The target is an SRPBCC family protein from Paraflavitalea.

Target sequence: MEKTITKSIEINTSAAKVWNALINPNLIPQYLPGVEVVSDWKPGSSVQYIHREGGMEIIDKGIVLDAVSPHLLRHTYWTPYSGLEDLPDNYTTITMSLKETNNKTVLTIQQTNFRSEDWWRNSMAGWEDVLVTIKRIIEATSAVG

Starting minibinder sequence: MEEKKKYTVELGKGVEIILYLTEKETKVLFDALEEKGVTINEFFRSQKDFFGALKEILKPAHQ

Structure prediction before any mutation:
Amino acid sequence: MEKTITKSIEINTSAAKVWNALINPNLIPQYLPGVEVVSDWKPGSSVQYIHREGGMEIIDKGIVLDAVSPHLLRHTYWTPYSGLEDLPDNYTTITMSLKETNNKTVLTIQQTNFRSEDWWRNSMAGWEDVLVTIKRIIEATSAVG
Amino acid sequence: MEEKKKYTVELGKGVEIILYLTEKETKVLFDALEEKGVTINEFFRSQKDFFGALKEILKPAHQ
């Protein structure tokens, strides 16, 4: 039985704006500092998160499974930090779902198929930080003045 | 802008990370590795924080 992560956060904006923050290469570095995302977000295409700091480059990899704007983004995901071989069976699956009600959007993430408890534990803390930061950035840019 | 040379560090199990180092940084790194008696691969394989490990070993106090 693989360990999983499910986390939700409510963001005071439209689903379209949250979607843009999830896929736009100009916004991603604001909540993932030093990270360049490379993907056309078409099902079957690659996605790479390229982390650069201090002369080091670490590339997280995945394959896009679903991209149904502005509701569902799914891709596989593996990182050198996982401690696992770069093989398809060692990839997790990340599912990001958006549900908008009354100009508020609930972003729910789910990550499944963790084959390392350390990777699962570290990812859980990472998602908590990322979600709060996404909310802060989106709400700050939406709150004019 | 100093030229940077690419180094591939093998973490084992086919996993790699990439370093882009200037000539000065390269000398600092490999001098420190020689002093520690380890290869670049051995050094990074023992680390939990790859970015932090590089930053620390390149500090000016390491020559």

All structures and binding effects described here are predicted by computation, and none is an experimental measurement.

What happens when the binder's loop residue Lys48 is changed to Arg?

Result: Predicted binding is essentially unchanged, so Lys48 stays. Lysine only grazes target Tyr81, and arginine, also long and positive, merely adds a light touch on target Asn122.

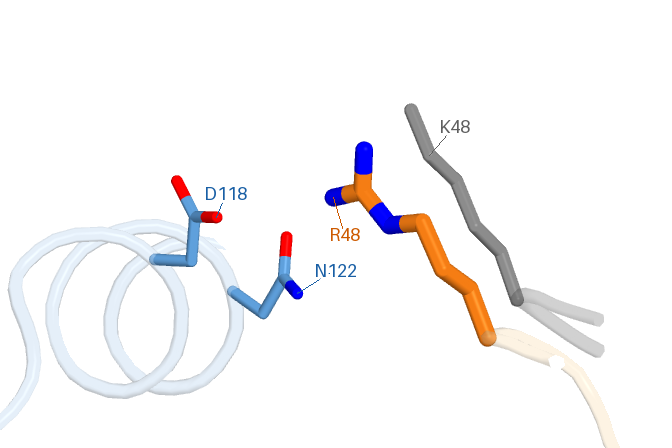
Lys48 to Arg near target Asp118 and Asn122, with the old side chain gray, the new one orange and target residues blue. Only one of the repeated predictions is pictured each time, with dashes for its possible hydrogen bonds; the description keeps to bonds found in a majority of the models.

How does Tyr20 to Val, in the binder's second strand, affect binding?

Result: The substitution is expected to enhance affinity and is carried forward. Both residues form a backbone hydrogen bond with target Gly55 and pack against target Glu57. Binder Leu21 and Leu54 now also meet that glycine, so valine, which suits strands, may allow a closer fit.

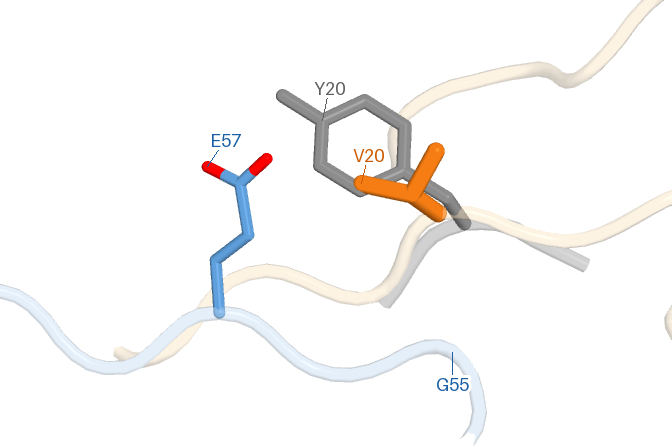
Tyr20 to Val beside target Gly55 and Glu57.

What follows from combining Phe44 to Tyr, in the second helix, with Phe51 to Leu and Leu54 to Phe, in the third?

Result: Predicted binding is greatly reduced, and no reliable bound arrangement emerges. All three original residues touch target Met56, and Phe51 also reaches target His51, Glu53, Ile58 and Tyr81. Reshaping this hydrophobic cluster may spoil its fit, but no single substitution can be blamed.

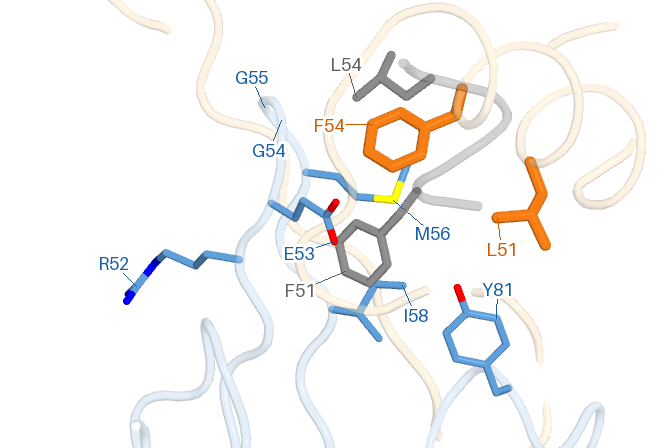
Phe51 to Leu and Leu54 to Phe, laid onto the earlier design's pose, with target Arg52 through Met56, Ile58 and Tyr81.

How does a variant with Gly12 to Leu, Ile18 to Thr and Phe50 to Tyr fare?

Result: Predicted binding is improved, and all three are kept. In the first strand, Leu12 packs against target Gly83 and Leu84, where glycine had no stable contact. In the second, Thr18 retains the backbone hydrogen bond to target Glu57, although positions 18 and 20 both stop packing against it. In the third helix, Tyr50 preserves phenylalanine's contacts with target Met56, Ile58 and Tyr81. This variant alone cannot apportion the credit.

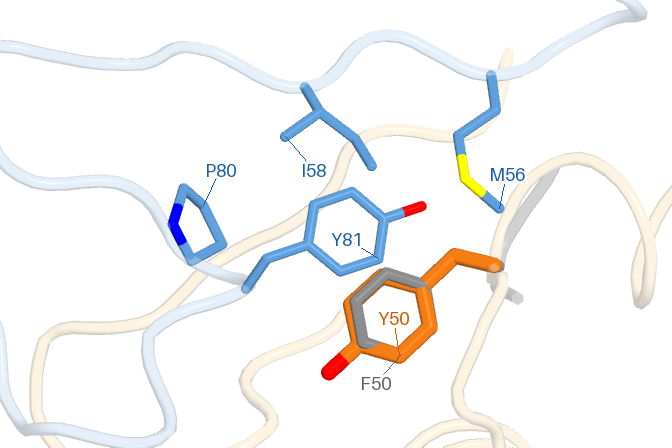
Phe50 to Tyr among target Met56, Ile58, Pro80 and Tyr81.

What is the effect of Ile17 to Ala and Leu21 to Ile, in the second strand, with Leu58 to Val, in the third helix?

Result: The variant is expected to reduce affinity sharply and has no dependable modelled complex. Binder Ile17 covered target Met56 and Ile58, Leu21 lay against target Gly55, and Leu58 brushed target Gly54. Alanine's lost hydrophobic bulk is a plausible cause, though it is not isolated.

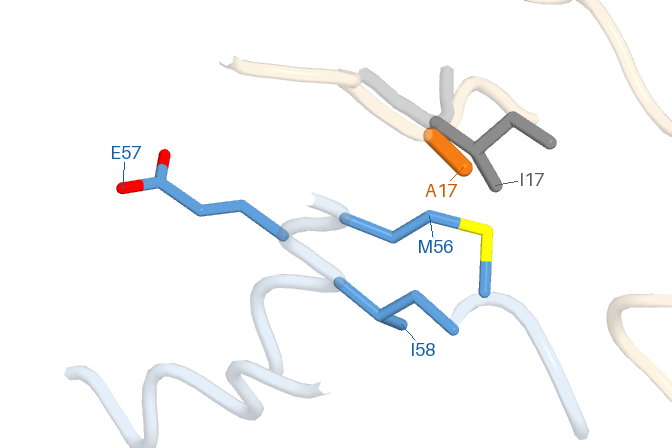
Ile17 to Ala near target Met56, Glu57 and Ile58.

What about Ile17 to Val, together with the loop substitutions Lys13 to Val and Lys48 to Ile?

Result: Predicted binding falls steeply, leaving the binder's placement uncertain. Lys13 only skimmed target Glu85 and Asp86, and Lys48 target Tyr81. Shortening Ile17 could loosen packing on target Met56 and Ile58, but making two charged loop positions hydrophobic could matter too.

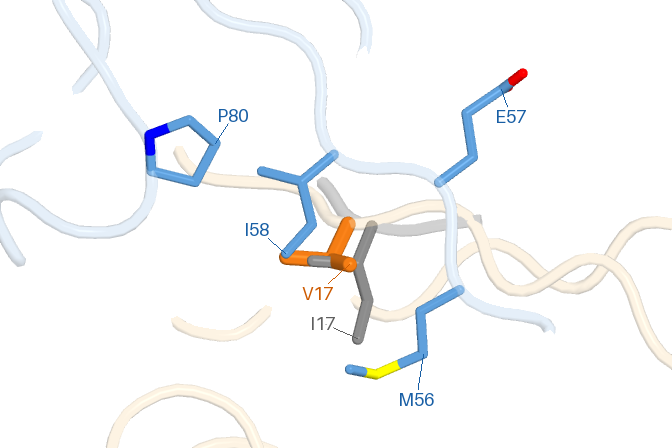
Ile17 to Val with target Met56, Glu57, Ile58 and Pro80.

What does Val15 to Ile do in the second strand?

Result: It is expected to reduce affinity. Valine rests on target Trp78, Pro80 and Glu85. Isoleucine gains target Gly83 and Leu84 but loses the tryptophan, suggesting that its extra carbon shifts it out of a snug site.

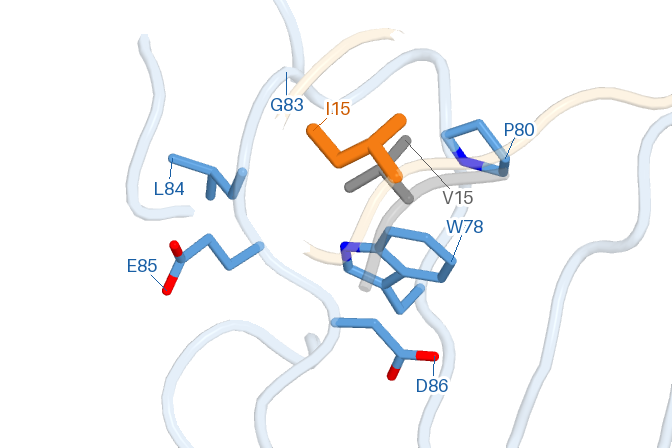
Val15 to Ile with target Trp78, Pro80 and Gly83 through Asp86.

How does Val20 to Tyr, restoring the starting residue, affect the best design so far?

Result: Predicted binding is greatly improved, and Tyr20 is carried forward. The backbone bond to target Gly55 persists, and the ring packs against target Glu57, which valine had ceased to do. Binder Leu12 gains target Glu85, while binder Leu21 and Leu54 leave the glycine. Since valine was favored earlier, the preference here apparently depends on the substitutions since made at positions 12, 18 and 50.

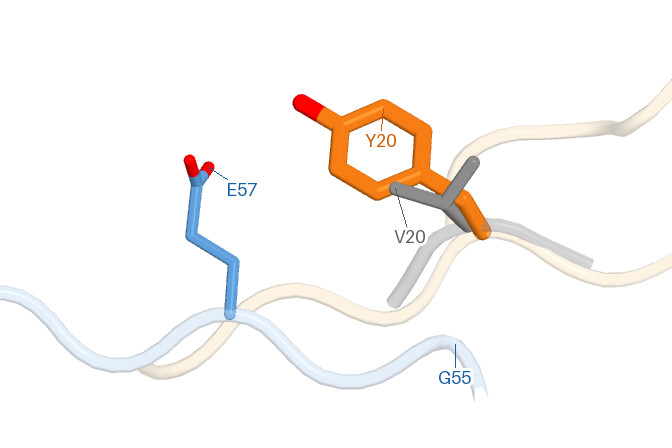
Val20 to Tyr beside target Gly55 and Glu57.

What happens with Lys13 to Tyr, in the loop between the strands?

Result: Predicted binding is reduced. Tyrosine packs against target Glu85, which lysine only brushed, but binder Leu12 and Val15 lose that glutamate, and Leu12 also loses target Leu84. The ring may displace its neighbors, and a positive charge near an acidic loop is gone.

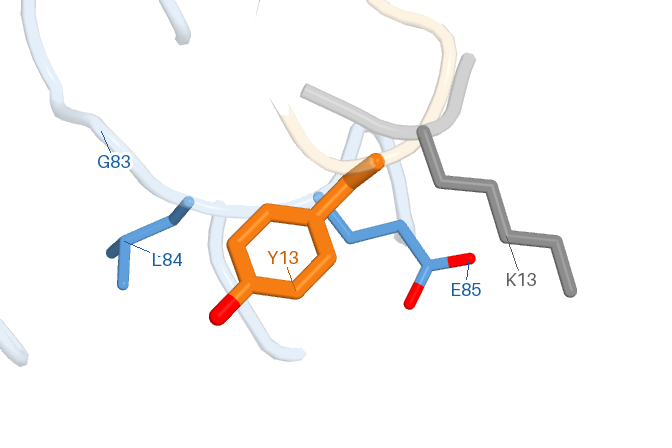
Lys13 to Tyr near target Gly83, Leu84 and Glu85.

What does removing a hydroxyl, through Tyr20 to Phe, do?

Result: This is expected to reduce affinity. The backbone bond to target Gly55 survives, but packing on target Glu57 disappears, as does binder Leu12's contact with target Glu85. The hydroxyl may help seat the ring beside the polar Glu57 side chain.

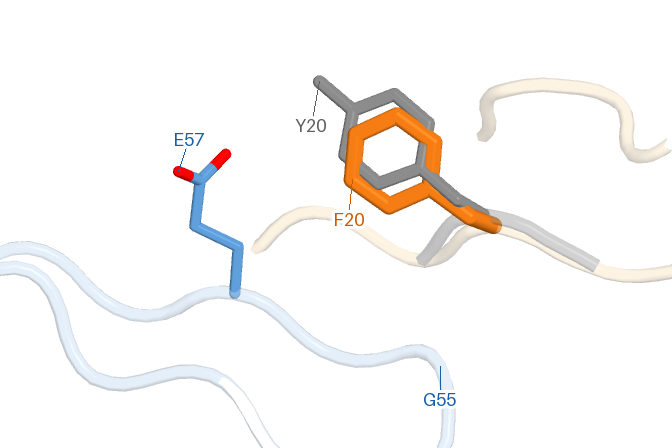
Tyr20 to Phe beside target Gly55 and Glu57.

How does the reversion Thr18 to Ile fare?

Result: Predicted binding is much reduced. Isoleucine keeps the backbone bond to target Glu57 and even adds packing there, while binder Leu12 loses target Glu85. The contacts hardly explain so large a drop, though a small polar residue may better suit the neighboring charge. The comparison supports Thr18 as a contributor in this design.

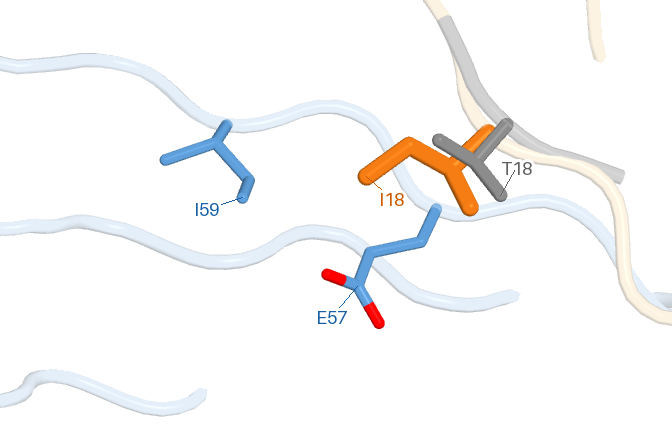
Thr18 to Ile near target Glu57 and Ile59.

What is the effect of Leu54 to Gln in the binder's third helix?

Result: A large loss of affinity is expected, and the complex cannot be modelled with confidence. Leucine packed against target Met56. A polar amide is probably a poor partner for that hydrophobic side chain and may also unsettle the binder's core.

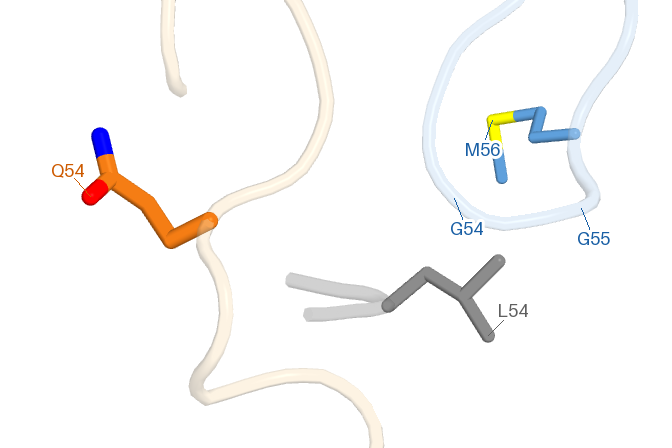
Leu54 to Gln, laid onto the earlier design's pose, with target Gly54, Gly55 and Met56.

What happens when binder Phe51 becomes His?

Result: Predicted binding is reduced. The new ring retains contact with target His51, Arg52, Glu53, Met56 and Ile58 and adds a hydrogen bond to the Glu53 backbone, while binder Leu12 loses target Glu85. That bond apparently cannot make up for a smaller, more polar ring against methionine and isoleucine.

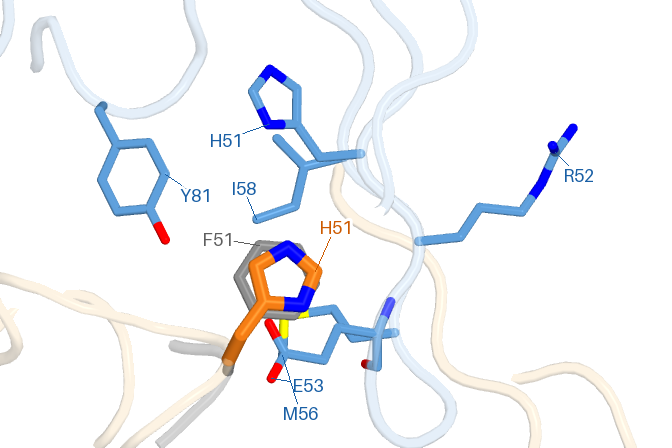
Phe51 to His among target His51, Arg52, Glu53, Met56, Ile58 and Tyr81.

How do Leu19 to Tyr, in the second strand, Phe51 to Thr and Leu54 to Tyr act together?

Result: They are expected to reduce affinity greatly. All three original residues packed on target Met56. Tyr54 still does and adds target Gly55, but Tyr19 only grazes both, and Thr51 keeps just target Glu53. Binder Tyr50 leaves the methionine and hydrogen bonds to the backbone of target Pro80, while binder Lys55 forms a salt bridge with target Glu53. These polar gains seemingly cannot replace the lost hydrophobic cover.

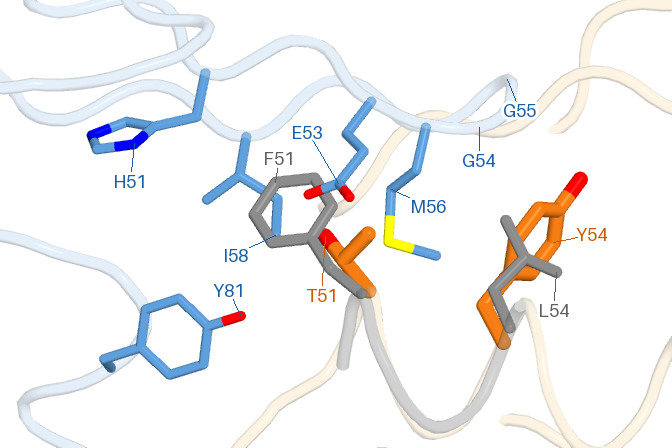
Phe51 to Thr and Leu54 to Tyr with target His51, Glu53 through Met56, Ile58 and Tyr81.

What does Val15 to Ile do now that Tyr20 is present?

Result: Predicted binding drops sharply. Isoleucine again trades target Trp78 for Gly83 and Leu84, and this time also loses target Glu85. Binder Leu12 loses target Leu84 and Glu85, consistent with crowding along this loop.

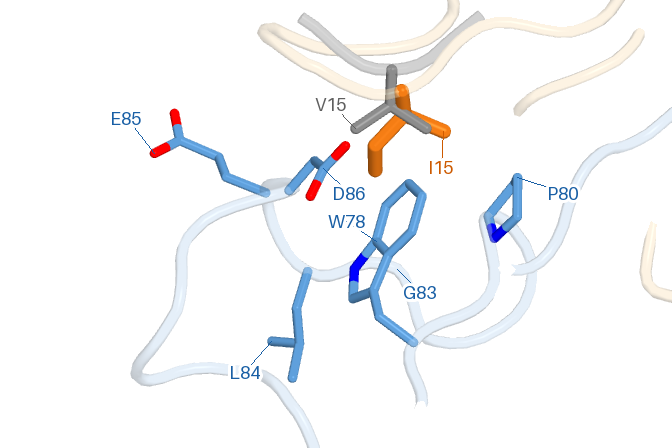
Val15 to Ile beside target Trp78, Pro80 and Gly83 through Asp86.

What follows from Leu11 to Glu in the first strand?

Result: The substitution is expected to reduce affinity severely, with no trustworthy bound structure. Leucine has only a glancing contact with target Pro80, too little to explain this. A charge here might disrupt the binder's own hydrophobic packing.

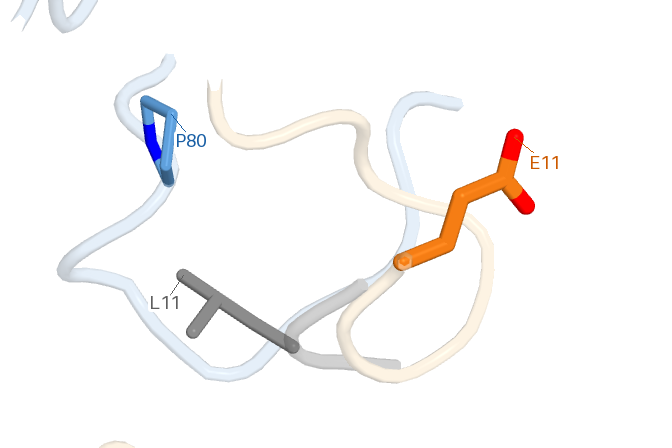
Leu11 to Glu, laid onto the earlier design's pose, near target Pro80.

How does Tyr20 to His compare with the best design so far?

Result: Predicted binding is reduced. Like phenylalanine, histidine holds the backbone bond to target Gly55 but loses packing on target Glu57. Polarity alone seems insufficient, so tyrosine's reach may matter in this design.

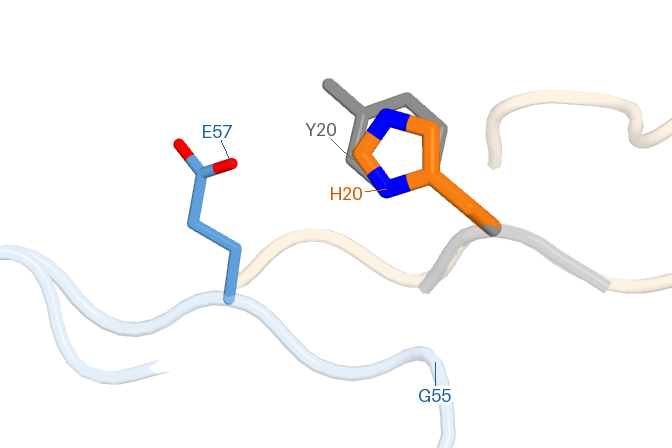
Tyr20 to His beside target Gly55 and Glu57.

What is the effect of Leu12 to Tyr?

Result: Predicted binding is greatly reduced. Leucine lies along target Gly83, Leu84 and Glu85, whereas tyrosine only skims the glycine. The larger, rigid ring probably cannot settle against this loop.

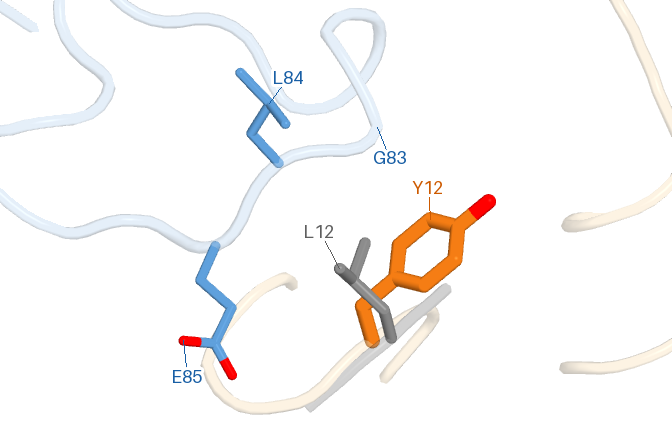
Leu12 to Tyr near target Gly83, Leu84 and Glu85.

What happens when Lys48 to Glu, Phe51 to Leu and Leu54 to Ala are combined?

Result: The variant is expected to reduce affinity substantially. Glu48, like lysine, only brushes target Tyr81. Leu51 gains a backbone hydrogen bond to that tyrosine but loses target His51 and Arg52. Ala54 still touches target Met56, but binder Tyr50 no longer does, and binder Lys55 forms a salt bridge with target Glu53. Thinner hydrophobic packing is a likely cause, although the charge reversal cannot be excluded.

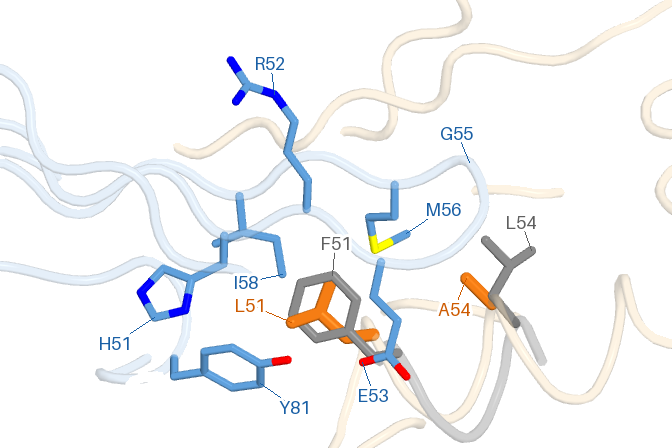
Phe51 to Leu and Leu54 to Ala with target His51, Arg52, Glu53, Gly55, Met56, Ile58 and Tyr81.

The best design overall carries Gly12 to Leu, Ile18 to Thr and Phe50 to Tyr, with Tyr20 restored. Its interface is modelled with confidence, and its predicted binding is much improved over the start.

Final sequence: MEEKKKYTVELLKGVEITLYLTEKETKVLFDALEEKGVTINEFFRSQKDYFGALKEILKPAHQ

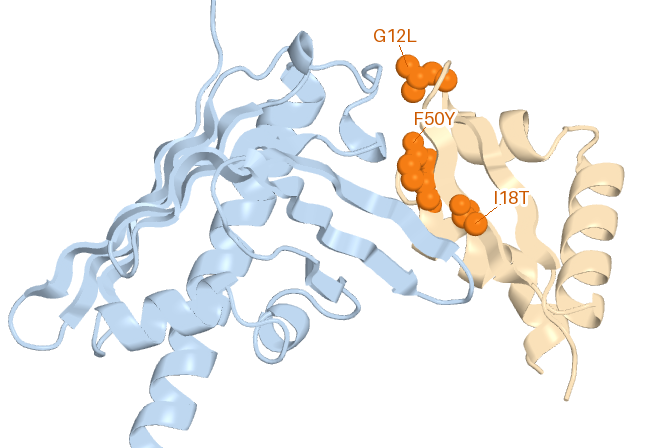
The final complex, with the target pale blue, the binder pale orange and side chains that differ from the start as orange spheres.

For this target, the predictions favor a hydrophobic cluster around its Met56, formed by binder Ile17, Leu19, Phe44, Tyr50, Phe51 and Leu54, with positions 17, 50 and 51 also covering target Ile58. Position 50 accepts phenylalanine or tyrosine against target Tyr81, while single substitutions support a large nonpolar ring at 51 and a hydrophobic residue at 54.

The predictions also favor a binder strand whose backbone bonds to target Glu57 and Gly55, with small, polar threonine at 18 and, in that setting, tyrosine at 20. Compact Val15 suits target Trp78 and Pro80, and aliphatic Leu12 suits the target loop from Gly83 to Glu85. The changes to avoid are extra bulk at binder positions 12, 13 or 15, a negative charge at 11, and trading hydrophobic packing around target Met56 for added hydrogen bonds or salt bridges.